# Nanobody contacts with macrophage migration inhibitory factor

Target, macrophage migration inhibitory factor: MPCLNLSTNVDLDGIDLDPIFAELTKCVSTIMGKPEHFVMVLIKGSVEISFGKNKEAAAYGEVVAMGGLDSAVKKRLIAEIGAILKNRFDIPNTRFFLKVYDTTMAAKLNSKI

Starting nanobody: QVQLVETGGGLVQPGGSLRLSCTASGFTFSLSHMNWVRQAPGKGLEWLSGIGLSGITKYYADSVKGRFTISRDNAKNTLYLQMNSLQPDDTAVYFCAKGIYDSGGQLHVGKRPIWGQGTQVTVSS

Structure prediction before any mutation:
Amino acid sequence: MPCLNLSTNVDLDGIDLDPIFAELTKCVSTIMGKPEHFVMVLIKGSVEISFGKNKEAAAYGEVVAMGGLDSAVKKRLIAEIGAILKNRFDIPNTRFFLKVYDTTMAAKLNSKI
Amino acid sequence: QVQLVETGGGLVQPGGSLRLSCTASGFTFSLSHMNWVRQAPGKGLEWLSGIGLSGITKYYADSVKGRFTISRDNAKNTLYLQMNSLQPDDTAVYFCAKGIYDSGGQLHVGKRPIWGQGTQVTVSS
């Protein structure tokens, strides 16, 4: 089950996020080859973010999944999620960071303890 | 507390110009997407224009494109609408609003929309 967790300093109070949830869910589902009902998306607005000593629009994201996160998938996720954030929230792609967590190895290590 | 206060409305003759201002407080203006909407007598809300965070990306409804210019001054927490070539059918109450507008013509606001009290614009000879 892929999970996309997004944090941004963009003010989303009073905004209907349903279309953005739909667009991000479809994006992750398509790239990772998983049905949409297995995709979780979290969005937090108005998070304090400092990058390069300024507080201009920015985002930090995490994708968590067990497997399916090779380098080609990671590159597509960064590019396509970044495009959605640029088009929807006016966040420059140079101020979007995406960390990818493949939990396969962590799950194996924890089971040996 | 979140506040949006519109000013600059008034009575103007056809072909005239007005500049509306919207002063924001109680939220981070420079990180908020802003729009202008209007409501003519006996009609629903009409979206007119939207602007991105930096003030570079701007959107206009076809009814006002070329006549109206949206801008923002993030240092003053103020949104502007320059209205030129005003006609009688521009008569309405004008509101500024927080919201994300897409290129498909939909203003995305939640169940608790954030807009001001409005300023009256009347175009009459």
């Amino acid at each position: 089950m892929p999970c996309l967790n997004l944090s941004t300093n963009v003010d989303l109070d009073g905004i209907d996020l349903d279309p953005i949830f739909a667009e991000l869910t479809k994006c992750v589902s398509t790239i990772m080859g998983k049905p949409e009902h297995f995709v979780m998306v979290l969005i937090k607005g108005s998070v304090e973010i400092s990058f390069g000593k300024n507080k201009e629009a920015a985002a930090y994201g995490e994708v968590v999944a067990m497997g399916g996160l090779d380098s080609a998938v990671k590159k597509r996720l960064i590019a396509e999620i970044g495009a959605i954030l640029k088009n929807r929230f006016d966040i420059p792609n140079t101020r979007f960071f995406l960390k990818v967590y493949d939990t396969t190895m962590a799950a194996k290590l924890n089971s040996k303890i | 507390q979140v506040q949006l206060v519109e000013t600059g409305g008034g009575l103007v003759q056809p072909g005239g110009s007005l500049r509306l201002s919207c002063t924001a407080s109680g939220f981070t203006f420079s990180l908020s997407h802003m729009n202008w909407v209007r409501q003519a007598p006996g009609k629903g809300l009409e979206w007119l224009s939207g602007i991105g965070l930096s003030g570079i990306t701007k959107y206009y409804a076809d009814s006002v494109k070329g006549r109206f210019t949206i801008s923002r001054d993030n240092a003053k927490n103020t949104l502007y609408l320059q209205m030129n070539s005003l006609q009688p059918d521009d008569t309405a109450v004008y509101f500024c609003a927080k919201g994300i507008y897409d290129s498909g013509g939909q203003l995305h606001v939640g169940k608790r929309p954030i807009w001001g009290q409005g300023t009256q614009v009347t175009v009459s000879s």

Residues are numbered sequentially along each chain, not by an antibody scheme. All structures and binding effects were computed, and none was measured.

The site comprised acid-rich target loops around D11 and E56, together with the helical stretch K86–F89 and the adjoining D90. In the starting nanobody, L31 and S32 of CDR1 hydrogen-bonded to target D11, while H33 and the CDR2 residue L53 rested against target D90. In CDR3, K98 and D102 formed salt bridges with target D11 and R88, respectively. Each design was built from, and compared with, the best so far, called the working design.

## The helix end and the rim of the site

With H33Y and H108R installed, the nanobody was predicted to be an inferior binder. H33 had lain against target F89 and D90 and hydrogen-bonded to the F89 backbone, while H108 had touched target P19. No reliable pose emerged, so the loss could not be traced to either replacement.

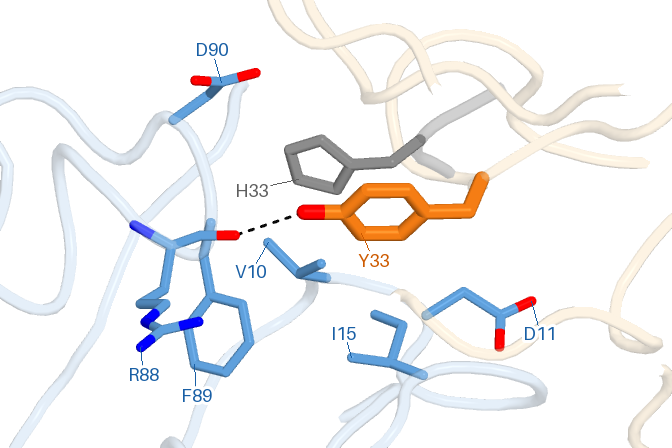
H33Y with target V10, D11, I15 and R88–D90, showing the old side chain in gray, the new one in orange and target residues in blue. The close-ups each come from a single predicted structure, whose polar contacts are dashed; the description keeps to bonds found in a majority of the models.

The G99I and D102W replacements reduced computed affinity. G99 had grazed target I15, and D102 had paired with target R88. Tryptophan cannot form that salt bridge, but the new complex was too uncertain to establish a cause.

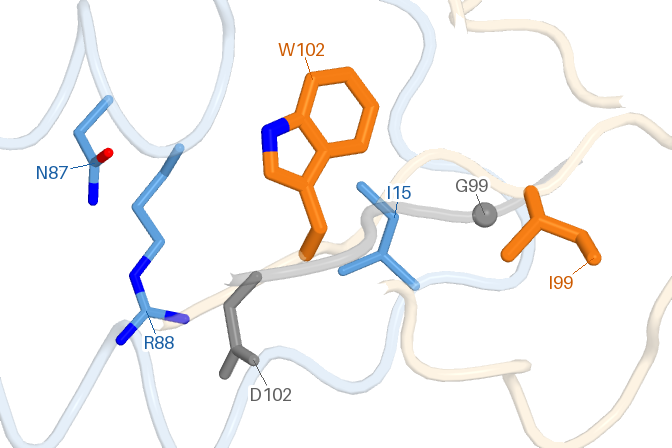
G99I and D102W with target I15, N87 and R88.

T28R with I56T was expected to strengthen binding, and this became the working design. Position 28 exchanged a light touch on target D11 for one on K55; position 56 made no lasting contact either way. The nanobody shifted, bringing L53 against target V10, while H33 lost its packing on target D90 and I100 on target I15 and F89. Added positive charge may have suited the acidic surface, although the contacts gave no clear explanation.

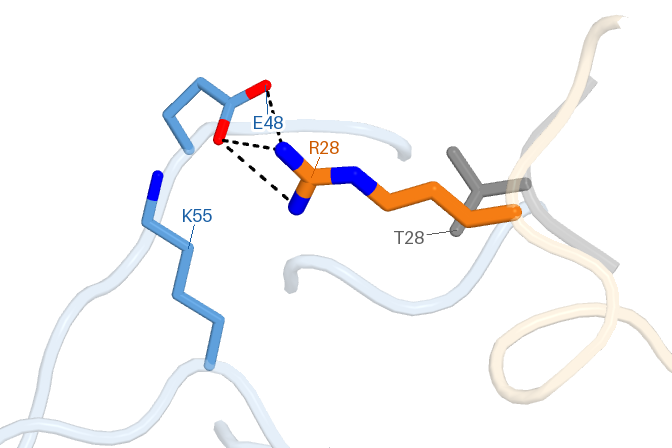
T28R with target E48 and K55.

The next design, K111N with R112Y, hurt predicted binding. K111 had brushed target G14 and R112 target D13 and G14, whereas neither new residue held a contact. Removing positive charge near an acidic loop may have outweighed the return of I100 to target I15 and F89.

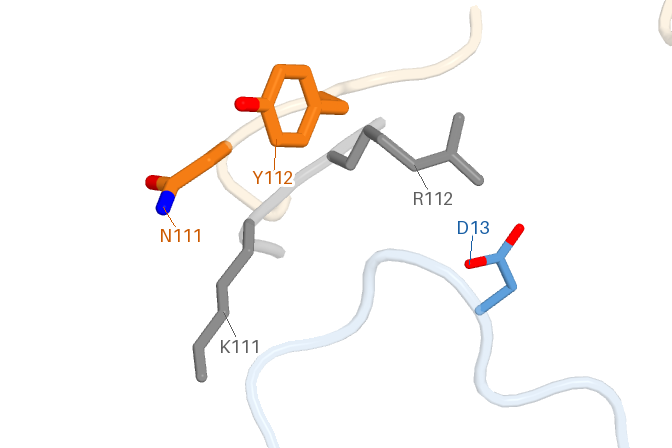
K111N and R112Y with target D13.

## Around target D11 and N87

The design carrying R28T and S32H was predicted to bind far less avidly than the working design. R28 and S32 had been in only marginal contact with target K55 and D11, respectively. The variant could not be placed reliably, leaving the large decline unexplained.

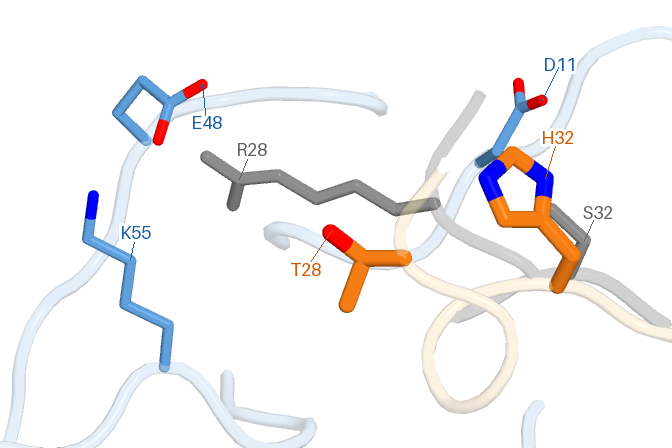
R28T and S32H with target D11, E48 and K55.

In silico, affinity improved with S32A and G52Q, and both were carried forward. Alanine, like serine, just reached target D11. G52 had scarcely met target D90, whereas glutamine lay against it and hydrogen-bonded to the target N87 backbone. The pose shifted, and I100 regained target I15. The reach of glutamine plausibly helped, but its effect was not isolated.

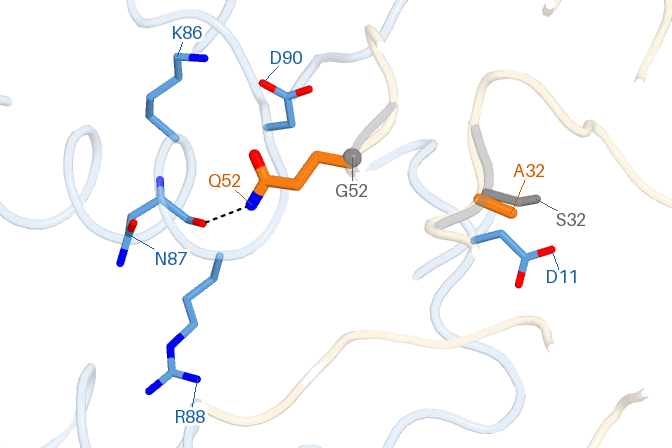
S32A and G52Q with target D11, K86–R88 and D90.

With F27H and Q52V, the modelled nanobody was a poorer binder. Position 27 kept its faint contact with target D11. Valine still rested on target D90 but lost the hydrogen bond to the N87 backbone. A short, branched, nonpolar side chain may have fitted this polar patch poorly, though F27H could also have contributed.

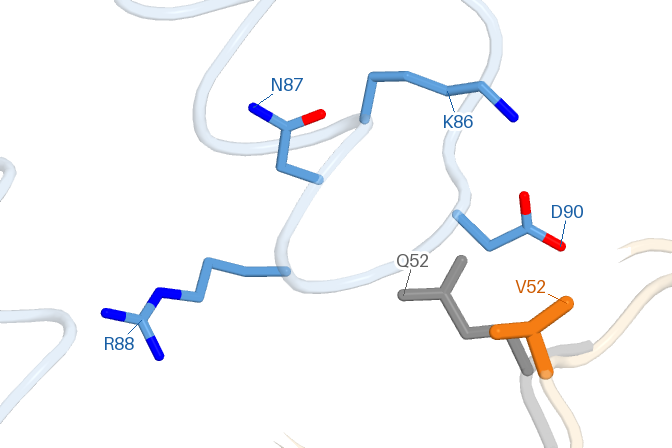
Q52V with target K86–R88 and D90.

The T57K and D102Y replacements enhanced predicted affinity and entered the working design. T57 had made no stable contact, whereas the longer lysine hydrogen-bonded to target N87. D102 had by then no persistent partner, and tyrosine found none. As the nanobody moved, H33 and Y101 took over from I100 against target I15, and Y101 also met target G14. The gain may have reflected the new bond, the repacking or a more positive net charge.

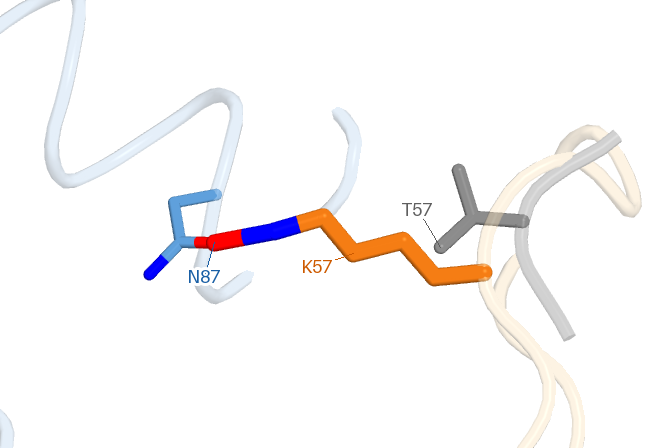
T57K with target N87.

## The target loop from N9 to D16

K98S with G99R was expected to weaken binding greatly. The salt bridge from K98 to target D11 disappeared, as did the glancing contact of position 99 with target D13 and G14. The pose changed, and S103 lost its hydrogen bond and packing with target D16. Arginine found no steady partner, suggesting that the placement of a charge mattered as well as its presence.

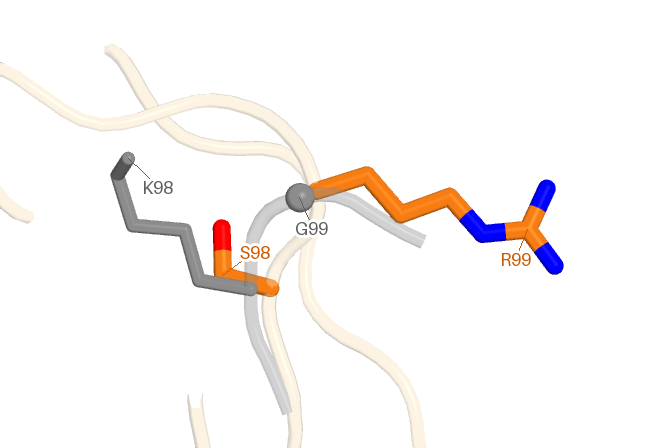
K98S and G99R, with the old binder laid onto the new pose.

R28T combined with A32H left predicted binding about the same and was not retained. Threonine gave up a salt bridge with target E48, but also removed a like charge from beside target K55. Histidine pressed more closely on target D11 than alanine had, while K98 lost its bridge to that residue. These effects may have cancelled. The same residues had fared much worse in an earlier working design, so their effect evidently depended on context.

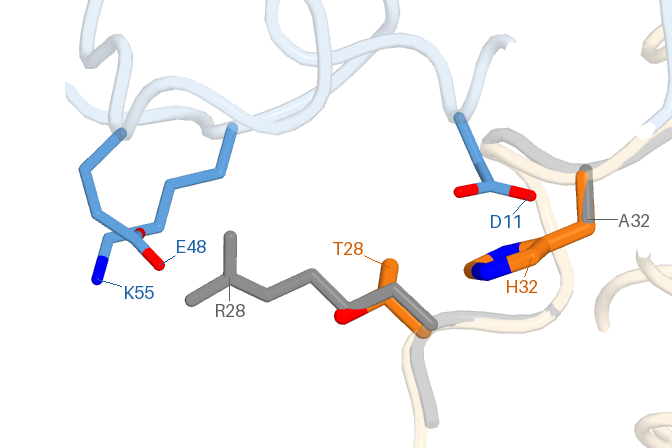
R28T and A32H with target D11, E48 and K55.

The design with L31S and K111Y was predicted to bind less avidly. The backbone hydrogen bonds from position 31 to target D11 and from position 111 to target D13 survived. Serine, however, lost the packing of leucine against target N9, E56 and A57. That loss was a plausible cause, as was the removal of lysine's charge.

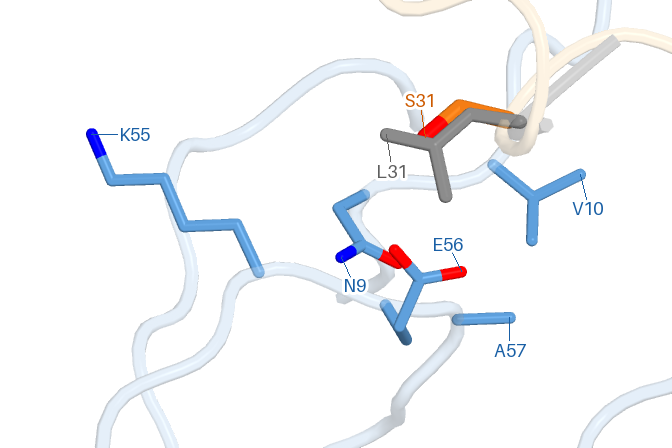
L31S with target N9, V10 and K55–A57.

## Around target F89 and D90

Computed affinity with H33F and Q52E was on par with the working design, which was kept. Phenylalanine preserved the packing on target I15 and F89, and glutamate that on target D90, despite their like charges. The hydrogen bonds to the target F89 and N87 backbones were lost, suggesting that shape mattered more here than those bonds.

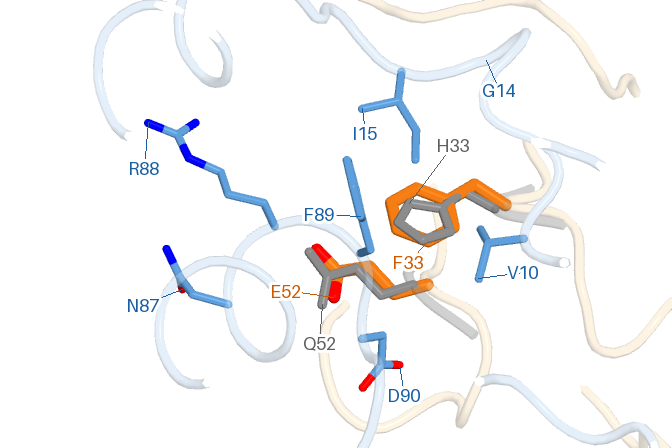
H33F and Q52E with target residues including I15, N87, F89 and D90.

With L53Y and G99K installed, the nanobody was predicted to be a far inferior binder. Tyrosine extended leucine's packing on target V10 and D90 to A57 and F89, and hydrogen-bonded to the F89 and D90 backbones. Lysine turned a slight contact with target D13 into a salt bridge, and A32 and S54 settled against target D11 and D90, respectively. However, H33 lost its hold on target F89, and the Q52 bond moved from the backbone of target N87 to R88. Tyrosine may have displaced H33, or position 99 may have needed glycine; the added contacts did not compensate.

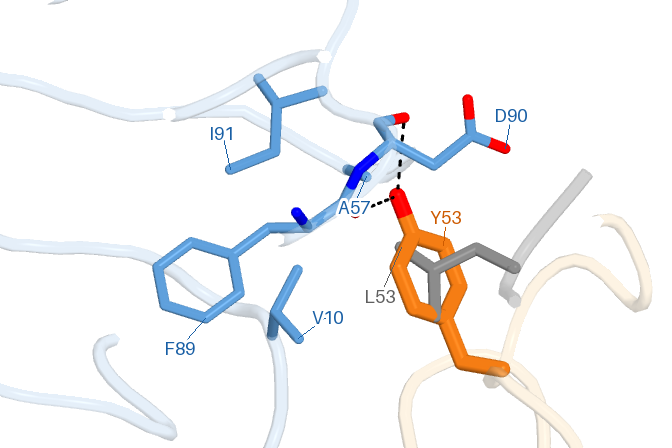
L53Y with target V10, A57 and F89–I91.

The A32L and S54D replacements lowered modelled affinity. Leucine made fuller contact with target D11 than alanine had. Aspartate kept the backbone bond to target D90 and gained a salt bridge with target K86, but replaced serine's side-chain hydrogen bond with a negative charge lying against D90. Repulsion between these carboxylates may have outweighed the gains.

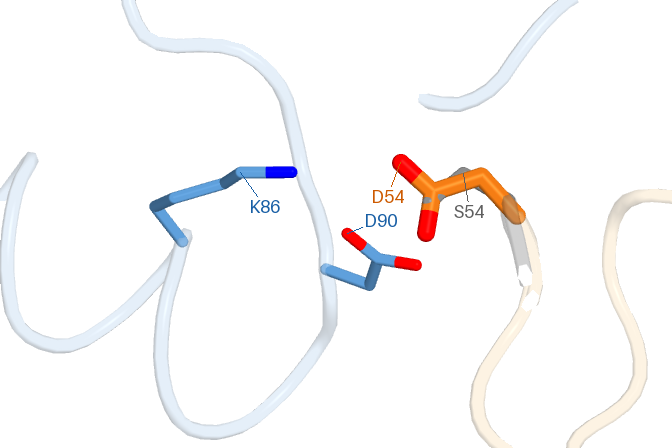
S54D with target K86 and D90.

## The flanks at target E56 and D16

S30G with R112M was expected to weaken binding substantially. Glycine lost serine's hydrogen bond to target E56. Position 112 lost its backbone bond to target D13 and only skimmed G14. Y101 also parted from target G14, and S103 from target D16. Loosening on both flanks could account for the size of the decline.

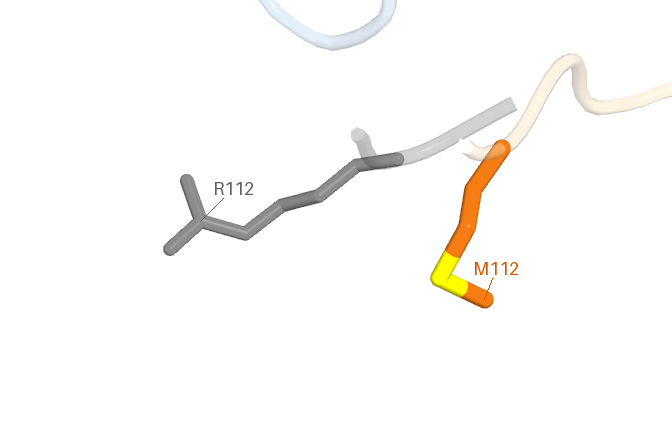
R112M, with the old binder laid onto the new pose.

Pairing L31H with Y101H hurt computed binding. H31 kept the backbone bond to target D11 and added hydrogen bonds to target N9 and the K55 backbone, but no longer covered E56 and A57. H101 touched only target I15, where tyrosine had spanned G14–D16. R28 also lost its bridge to target E48, H33 its packing on target I15, and S103 its bond to target D16. The new polar contacts apparently did not repay these losses.

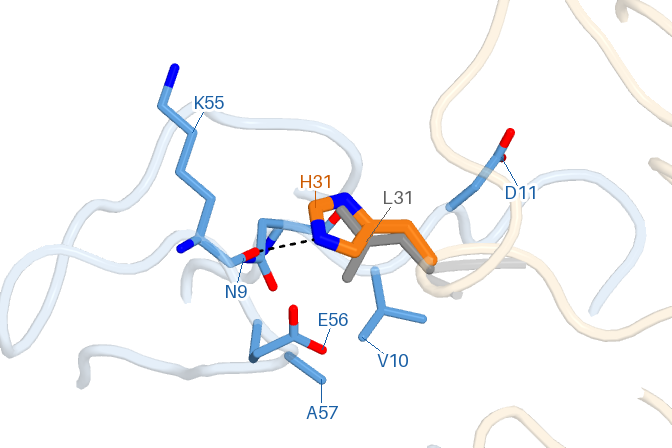
L31H with target N9–D11 and K55–A57.

In silico, affinity declined with L31Q and K98R. Glutamine retained the contacts with target N9 and D11 and bonded to the K55 backbone, but gave up the packing on E56 and A57. Arginine formed salt bridges with target D11 and D13, where lysine had bridged only D11. Every replacement of L31 lost the same packing, which pointed to that position, although none was tested alone.

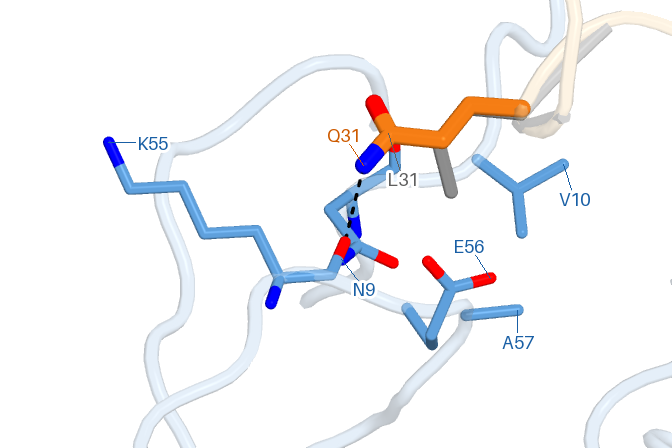
L31Q with target N9, V10 and K55–A57.

## The interface as a whole

The best design carried T28R, S32A, G52Q, I56T, T57K and D102Y. It was predicted to bind far better than the starting nanobody, and its interface was modelled with confidence.

Final nanobody: QVQLVETGGGLVQPGGSLRLSCTASGFRFSLAHMNWVRQAPGKGLEWLSGIQLSGTKKYYADSVKGRFTISRDNAKNTLYLQMNSLQPDDTAVYFCAKGIYYSGGQLHVGKRPIWGQGTQVTVSS

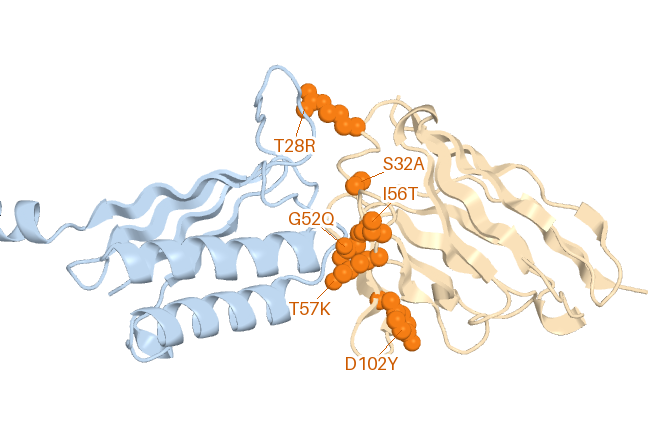
The final complex, with the target in pale blue, the binder in pale orange and side chains that differ from the start as orange spheres.

Because replacements came in pairs, individual preferences remained inferences. Along the target's acidic loops, the predictions favored leucine at binder position 31 to cover target N9, E56 and A57, and tyrosine at 101 to span target G14–D16. Around these lay a positive charge at 98 facing target D11, hydroxyls at 30 and 103 for target E56 and D16, and basic residues at 111 and 112, whose backbones held target D13. R28 reached target E48 but appeared dispensable in this setting.

Near the helix, the predictions favored histidine or phenylalanine at binder position 33 against target I15 and F89. They also favored a long polar side chain at 52, leucine at 53 and serine at 54 around target D90, with lysine at 57 reaching target N87. They disfavored designs that put a polar residue at 31, an acid at 54 or a bulky residue in place of L53 or G99, or that removed positive charge from CDR3. Extra hydrogen bonds and salt bridges did not reliably improve predicted binding when established contacts were lost in exchange.